# A nanobody against an EthD domain

An arginine projects from a helix of the target, an EthD domain-containing protein from a Gammaproteobacteria bacterium. The starting nanobody meets it with a salt bridge, a backbone hydrogen bond and a leucine side chain. All structures and binding outcomes here are computed, not measured.

Target sequence: MLGFAHGQMVTGRHSSRQDMSMIRYINCIRKRADISIEEFREYWCGAEYRELLDRVAGYYQATRYSRNLTLRVEMGDRLISDRGMDEPYDGTLEFYWESARQLATLYDSEEAKALAEQLNKYQGEFIDIARSTAFFTENEAE

Starting nanobody: QVQLVESGGGLVQVGGSLRLSCVVSGSISFSGVVGWYRQAPGKRREMVADISSSGSALYAGSVKGRFTISRDNAKKTSYLQMNNVKPEDTGVYYCRLFDGKAYWGQGTQVTVSS

A model of the two together, with the target as the first chain:
Amino acid sequence: MLGFAHGQMVTGRHSSRQDMSMIRYINCIRKRADISIEEFREYWCGAEYRELLDRVAGYYQATRYSRNLTLRVEMGDRLISDRGMDEPYDGTLEFYWESARQLATLYDSEEAKALAEQLNKYQGEFIDIARSTAFFTENEAE
Amino acid sequence: QVQLVESGGGLVQVGGSLRLSCVVSGSISFSGVVGWYRQAPGKRREMVADISSSGSALYAGSVKGRFTISRDNAKKTSYLQMNNVKPEDTGVYYCRLFDGKAYWGQGTQVTVSS
């Protein structure tokens, strides 16, 4: 789930109080093609999804998370077309931490497996998981 | 503003019982997941249990069968019933509510003596 199975999480160099120790998990999602945007929004905004995300955030002790929908505007479409970019994602789910130290320990547990199964099952109802992706990022100090 | 206040901590003998309470106050609906976490000296804070607004509970393996979480939505209160306590249950117990972000209480000390 968090990517530790295939390598070490990359962490930035700490140099000062300004070290942006914020670690982010970014899940770029695509809506399933066989549901309407209205159905997608019902899942995305629903209480069941919120409760599940709250549990995931609590287990991993994230400081917060956000759910963001892609804004479809003419400028965005032109940027994609002009540069030959891939189809945009339909939204992002992002979790935030101050540091990554605790994540490795928390990842490999029965609790984490149960949560991952629940999240994957629920997201599969409205997200095309095979066409979605996820990764961790680290802020650089400014 | 949102405030979480834990109470009910104290000294308890091995094998005994203790009930913790967390009262949530402020401009918040208490519609999210409320949870209990604990931290022993020199260790990381760990999840103990959480409960959804509909009453669905999740427990850490180390406390399953011994601890019970519950909530009273009308009173904006969560309870953690700790039974058959063990020395490893010693620590500061924190209440958490998630509503857009995590809100934490200040904690209540539980000490299990032999």

The arginine is target Arg55, and its partners are Asp50, Ser56 and Leu58 in the binder's CDR2. CDR3 reaches the strand from target Thr63 to Tyr65, while the framework meets target Gly58, Tyr59 and Gln61. Numbering is sequential along each chain, and residues belong to the binder unless assigned to the target.

## The margins of CDR2 and CDR3

The first design combines S53Y and D99N, at positions with no lasting target contact. Its predicted grip is far looser than before. The model cannot place it reliably, so contacts offer no explanation, and the starting nanobody remains the running best.

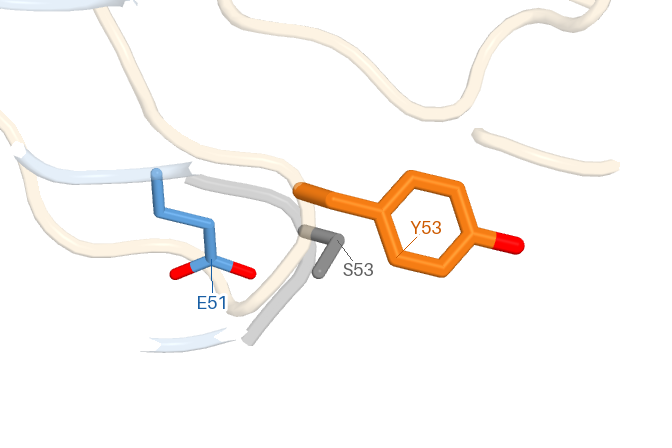
S53Y near target Glu51, with the old side chain gray, the new one orange and target residues blue. Only one of the repeated predictions is pictured each time, with dashes for its possible hydrogen bonds; only those that persist from model to model count as bonds in the text.

L58I and A102P alter the leucine lying against target Arg55 and an alanine that grazes target Ala62 and Thr63. Introducing them greatly decreases predicted affinity, and no dependable complex emerges. Isoleucine's branching or proline's rigid backbone could be responsible.

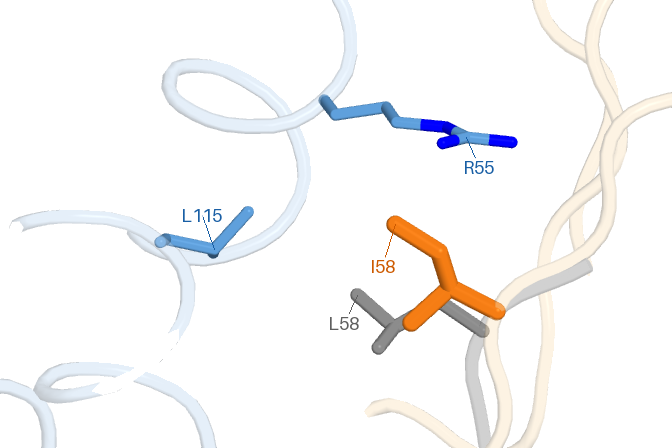
L58I beside target Arg55 and Leu115.

G100M adds a side chain where glycine brushes target Arg64 and Tyr65. Essentially no effect on affinity is expected. Met100 forms a backbone hydrogen bond with target Tyr65, and Lys101 settles against target Arg64, but these contacts bring no evident gain and the change is set aside.

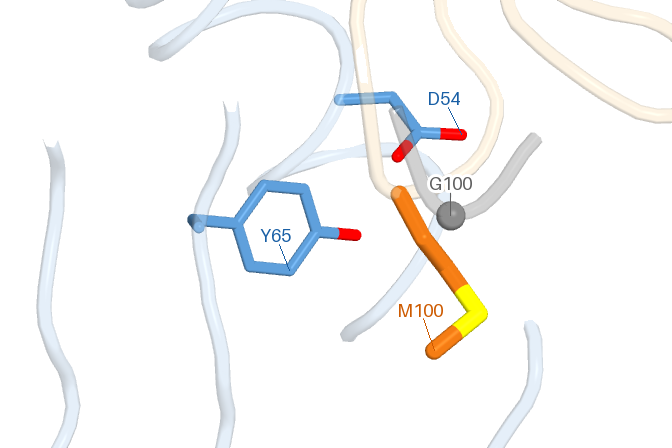
G100M with target Asp54 and Tyr65.

F98Y adds a hydroxyl to the ring resting on target Ala57, Arg64 and Tyr65. The variant's modelled grip is tighter, and it becomes the running best. Tyr98 lies against target Asp54, Arg64 and Tyr65 and hydrogen-bonds to the backbone of the last. The hydroxyl probably gives the ring a polar anchor on the strand.

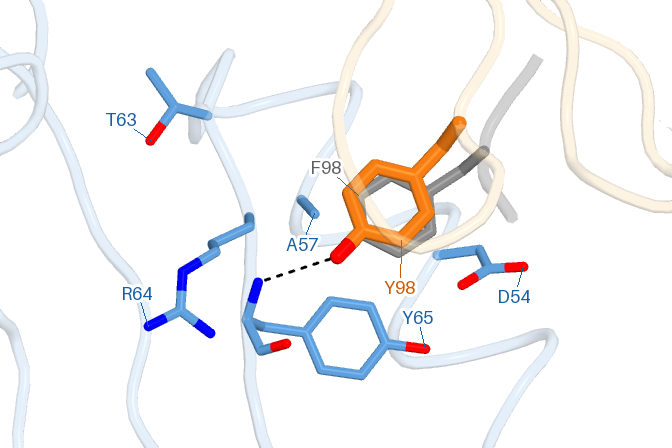
F98Y among target Asp54, Ala57, Arg64 and Tyr65.

I51V shortens a residue that only skims target Arg55. Introducing it leaves predicted affinity about unchanged. Valine is equally peripheral, which may explain the indifference, and Ile51 stays.

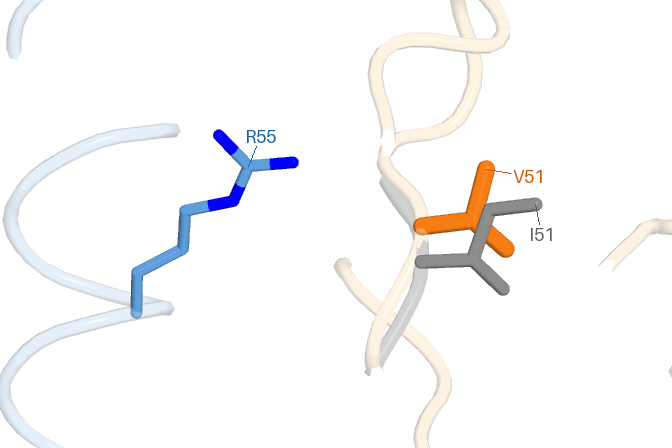
I51V near target Arg55.

## The target's backbone and helix face

R96P removes an arginine that hydrogen-bonds to the backbone of target Ala57 and Ala62. With it, A102H replaces an alanine now nestled against target Thr63 and bonded to it backbone to backbone. The expected effect on affinity is severely detrimental. No trustworthy arrangement is found; proline may distort CDR3, or histidine may crowd the strand.

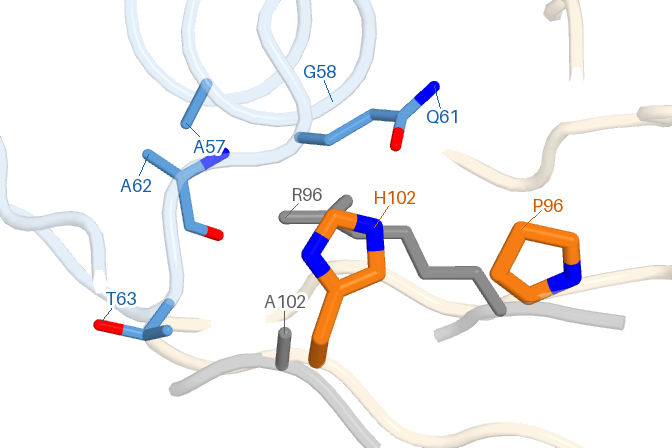
R96P and A102H with target Ala57, Ala62 and Thr63.

Y59F and A102I change a tyrosine at the fringe of target Glu111 and the same alanine on target Thr63. This variant's computed grip is much looser, and its placement is uncertain. A branched side chain might obstruct the backbone pairing, although neither change is tested alone.

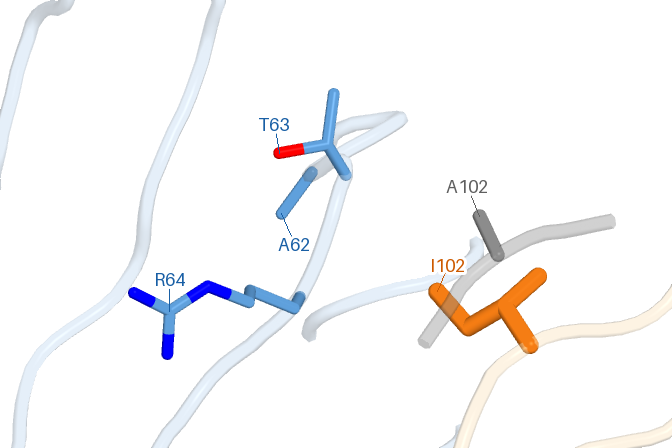
A102I beside target Ala62, Thr63 and Arg64.

S56P and L58P replace the serine hydrogen-bonded to target Arg55 and the leucine now touching target Arg55 and Leu115. Introducing them sharply lowers predicted affinity, leaving no credible docking. Prolines lack an amide hydrogen and restrict the backbone, so they plausibly deform this stretch of CDR2.

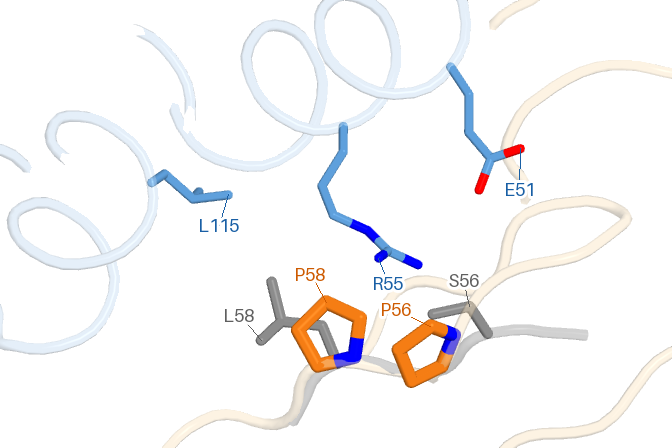
S56P and L58P, laid onto the earlier design's pose, with target Glu51, Arg55 and Leu115.

V33G strips away the CDR1 side chain resting on target Asp54, while A102S adds a hydroxyl beside target Thr63. The predicted effect is strongly detrimental. The binding geometry is unresolved, so lost valine packing and a poorly accommodated serine both remain possible causes.

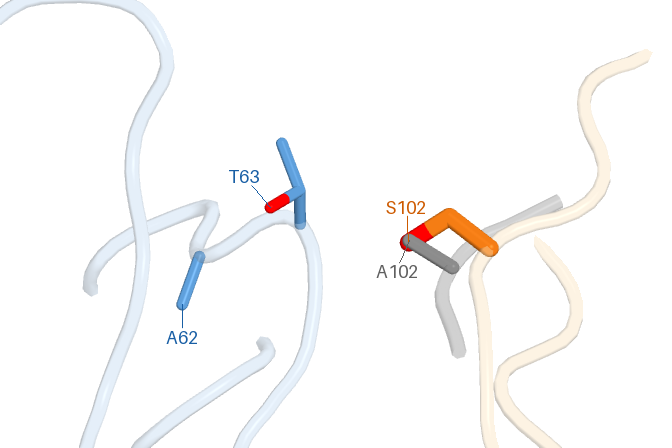
A102S next to target Ala62 and Thr63.

## CDR2 around target Arg55

L58R puts a positive charge where leucine contacts target Arg55 and Leu115. The variant's predicted grip is looser. Arg58 keeps those contacts and hydrogen-bonds to the backbone of target Arg55, but brings like charges together, and Met47 loses touch with target Tyr59. Repulsion and lost packing probably outweigh the new bond.

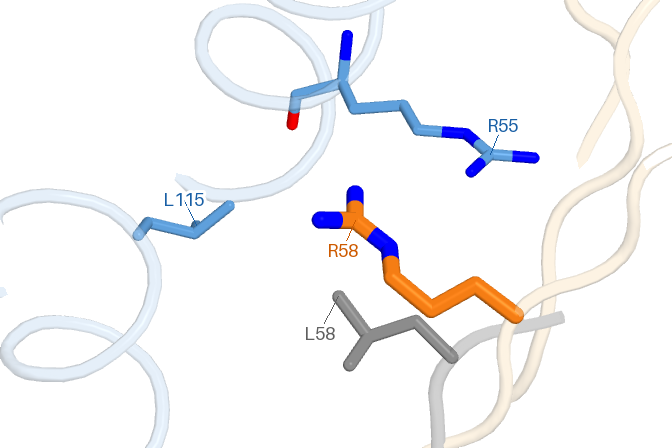
L58R with target Arg55 and Leu115.

D50Y and S56Q replace the aspartate salt-bridged to target Arg55 and the serine hydrogen-bonded to it. Introducing them greatly reduces computed affinity, and the binder finds no convincing position. Tyrosine cannot supply the countercharge, though glutamine may also contribute.

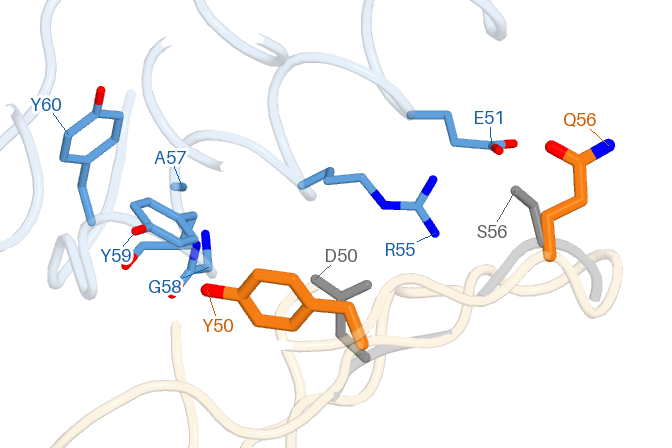
D50Y and S56Q, laid onto the earlier design's pose, near target Glu51, Arg55 and Tyr59.

L58G removes the side chain that spans target Arg55 and Leu115. The expected effect is heavily detrimental. The glycine scarcely reaches target Arg55, and a new salt bridge from Asp99 to target Arg50 does not compensate. Position 58 appears to need bulk.

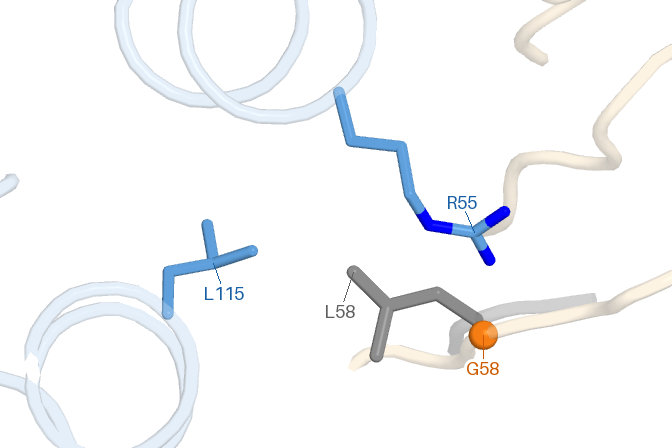
L58G beside target Arg55 and Leu115.

S52W and S54D alter serines near target Glu51: Ser52 touches and hydrogen-bonds to it, while Ser54 makes only glancing contact. The variant's modelled grip is far looser, with no reliable complex. Tryptophan may be too large, and aspartate may repel the glutamate. The F98Y design remains the running best.

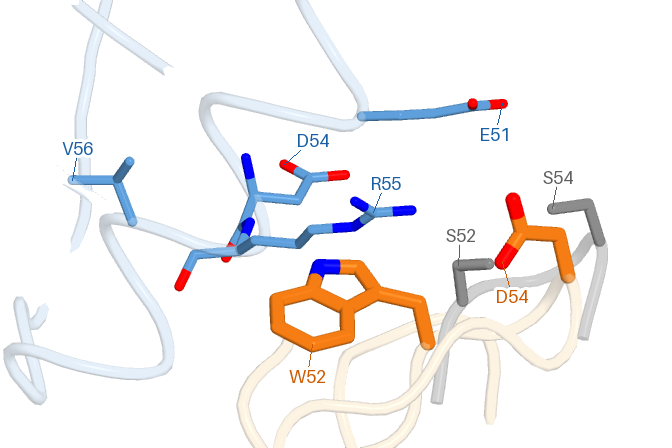
S52W and S54D with target Glu51, Asp54 and Arg55.

A57K and L58M change an alanine marginal to target Arg55 and the leucine against target Arg55 and Leu115. Introducing them increases predicted affinity, and both join the running best. Lys57 stays marginal, Met58 keeps leucine's partners, and Ser54 gains a hydrogen bond to target Glu51. Flexible, uncharged methionine may fit more comfortably, but the credit cannot be divided.

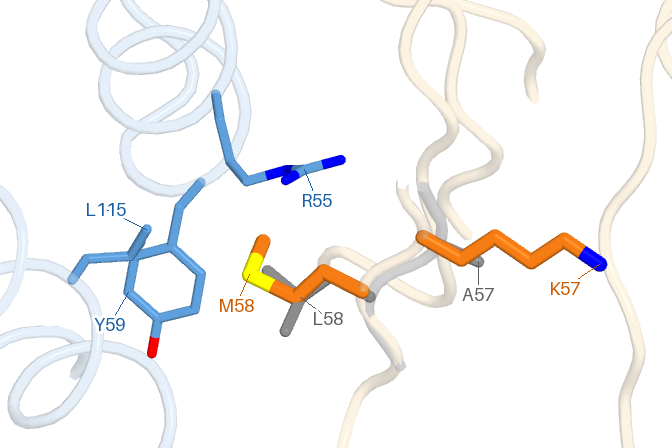
A57K and L58M near target Arg55, Tyr59 and Leu115.

S56Q, now alone, replaces the serine whose backbone and hydroxyl both bond to target Arg55. The predicted effect is severely detrimental, so serine stays. Gln56 retains only the backbone bond; elsewhere, Arg44 loses its bond to the backbone of target Arg101, and Trp104 leaves target Gln61. Glutamine is probably too long to stand in for the hydroxyl.

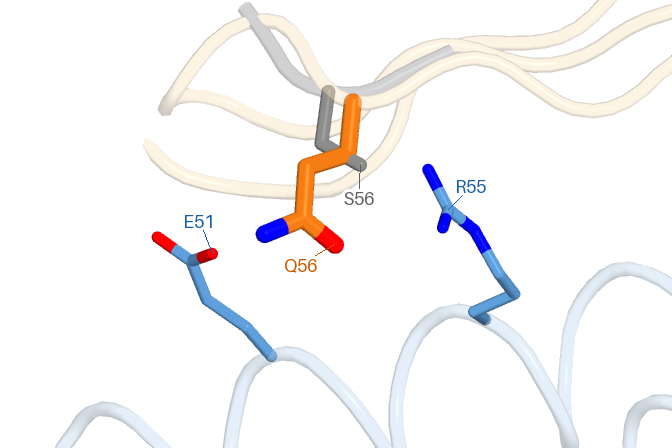
S56Q with target Glu51 and Arg55.

## CDR1 and the base of CDR3

G32K and Y59F change residues in faint contact with target Asp54 and Glu111, respectively. The variant's computed grip is about the same, and neither change is kept. Lys32 approaches the like-charged target Arg50, while Phe59 remains peripheral. Val33 gains contact with target Glu51 and Tyr98 with target Ala57, perhaps offsetting hydrogen bonds lost by Arg44, Ser54 and Arg96.

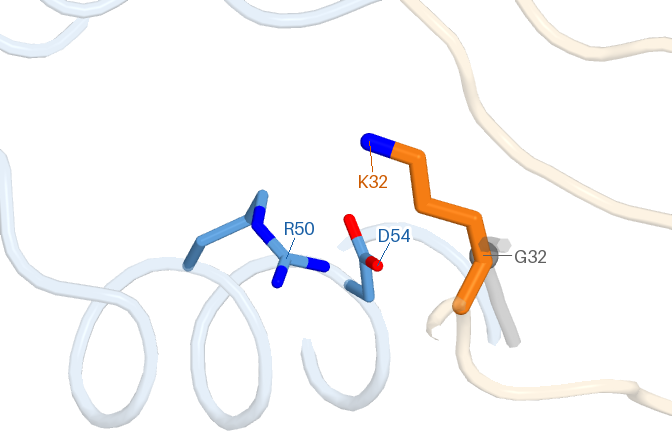
G32K near target Arg50 and Asp54.

R96Q substitutes a shorter, neutral side chain for the arginine bonded to the backbone of target Ala62. Introducing it greatly increases predicted affinity, making this the running best. Gln96 rests on target Gly58 and hydrogen-bonds to its backbone. Tyr37 gains a bond to the backbone of target Tyr59, Val33 reaches target Arg55, and Met47 meets target Glu111. In exchange, Arg44 parts from target Arg101, and Tyr98 gives up its packing against target Arg64 and its bond to target Tyr65. The smaller amide probably lets the binder settle closer to the helix.

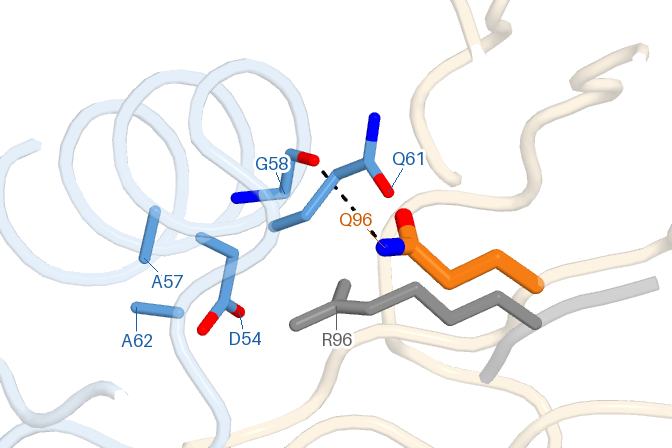
R96Q among target Ala57, Gly58, Gln61 and Ala62.

## The whole interface

The best design overall carries A57K, L58M, R96Q and F98Y, and is predicted to bind far better than the start, through a confidently modelled interface.

Final sequence: QVQLVESGGGLVQVGGSLRLSCVVSGSISFSGVVGWYRQAPGKRREMVADISSSGSKMYAGSVKGRFTISRDNAKKTSYLQMNNVKPEDTGVYYCQLYDGKAYWGQGTQVTVSS

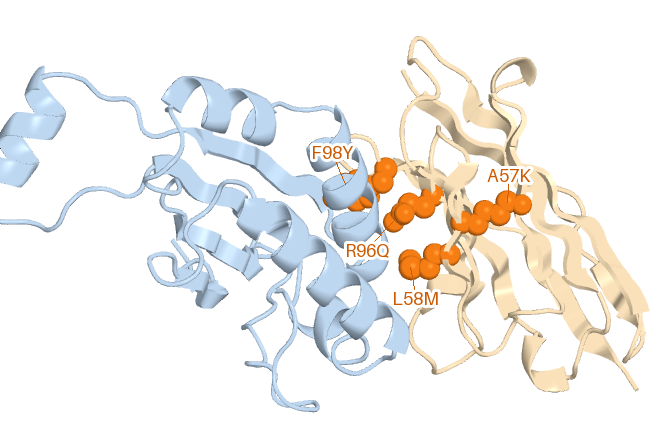
The final complex, with the target pale blue, the binder pale orange and side chains that differ from the start as orange spheres.

Around target Arg55, the predictions favor an acidic Asp50, a small hydroxyl-bearing Ser56 and a sizeable nonpolar residue at binder position 58 that also reaches target Leu115. Ser52 and Ser54 supply hydrogen bonds to target Glu51.

They also favor polar partners for the target's exposed backbone: a neutral amide at binder position 96 for target Gly58, framework Tyr37 for target Gly58 and Tyr59, and Tyr98, which ends up bonded to target Ala62 and Arg64. Gly100 and Ala102 pair with the target strand through their own backbones.

The predictions disfavor arginine or glycine at binder position 58 and glutamine at 56. Prolines in the contact loops, bulk or acid near target Glu51, and replacement of Val33, Asp50 or Ala102 also look risky, though that evidence comes only from paired changes.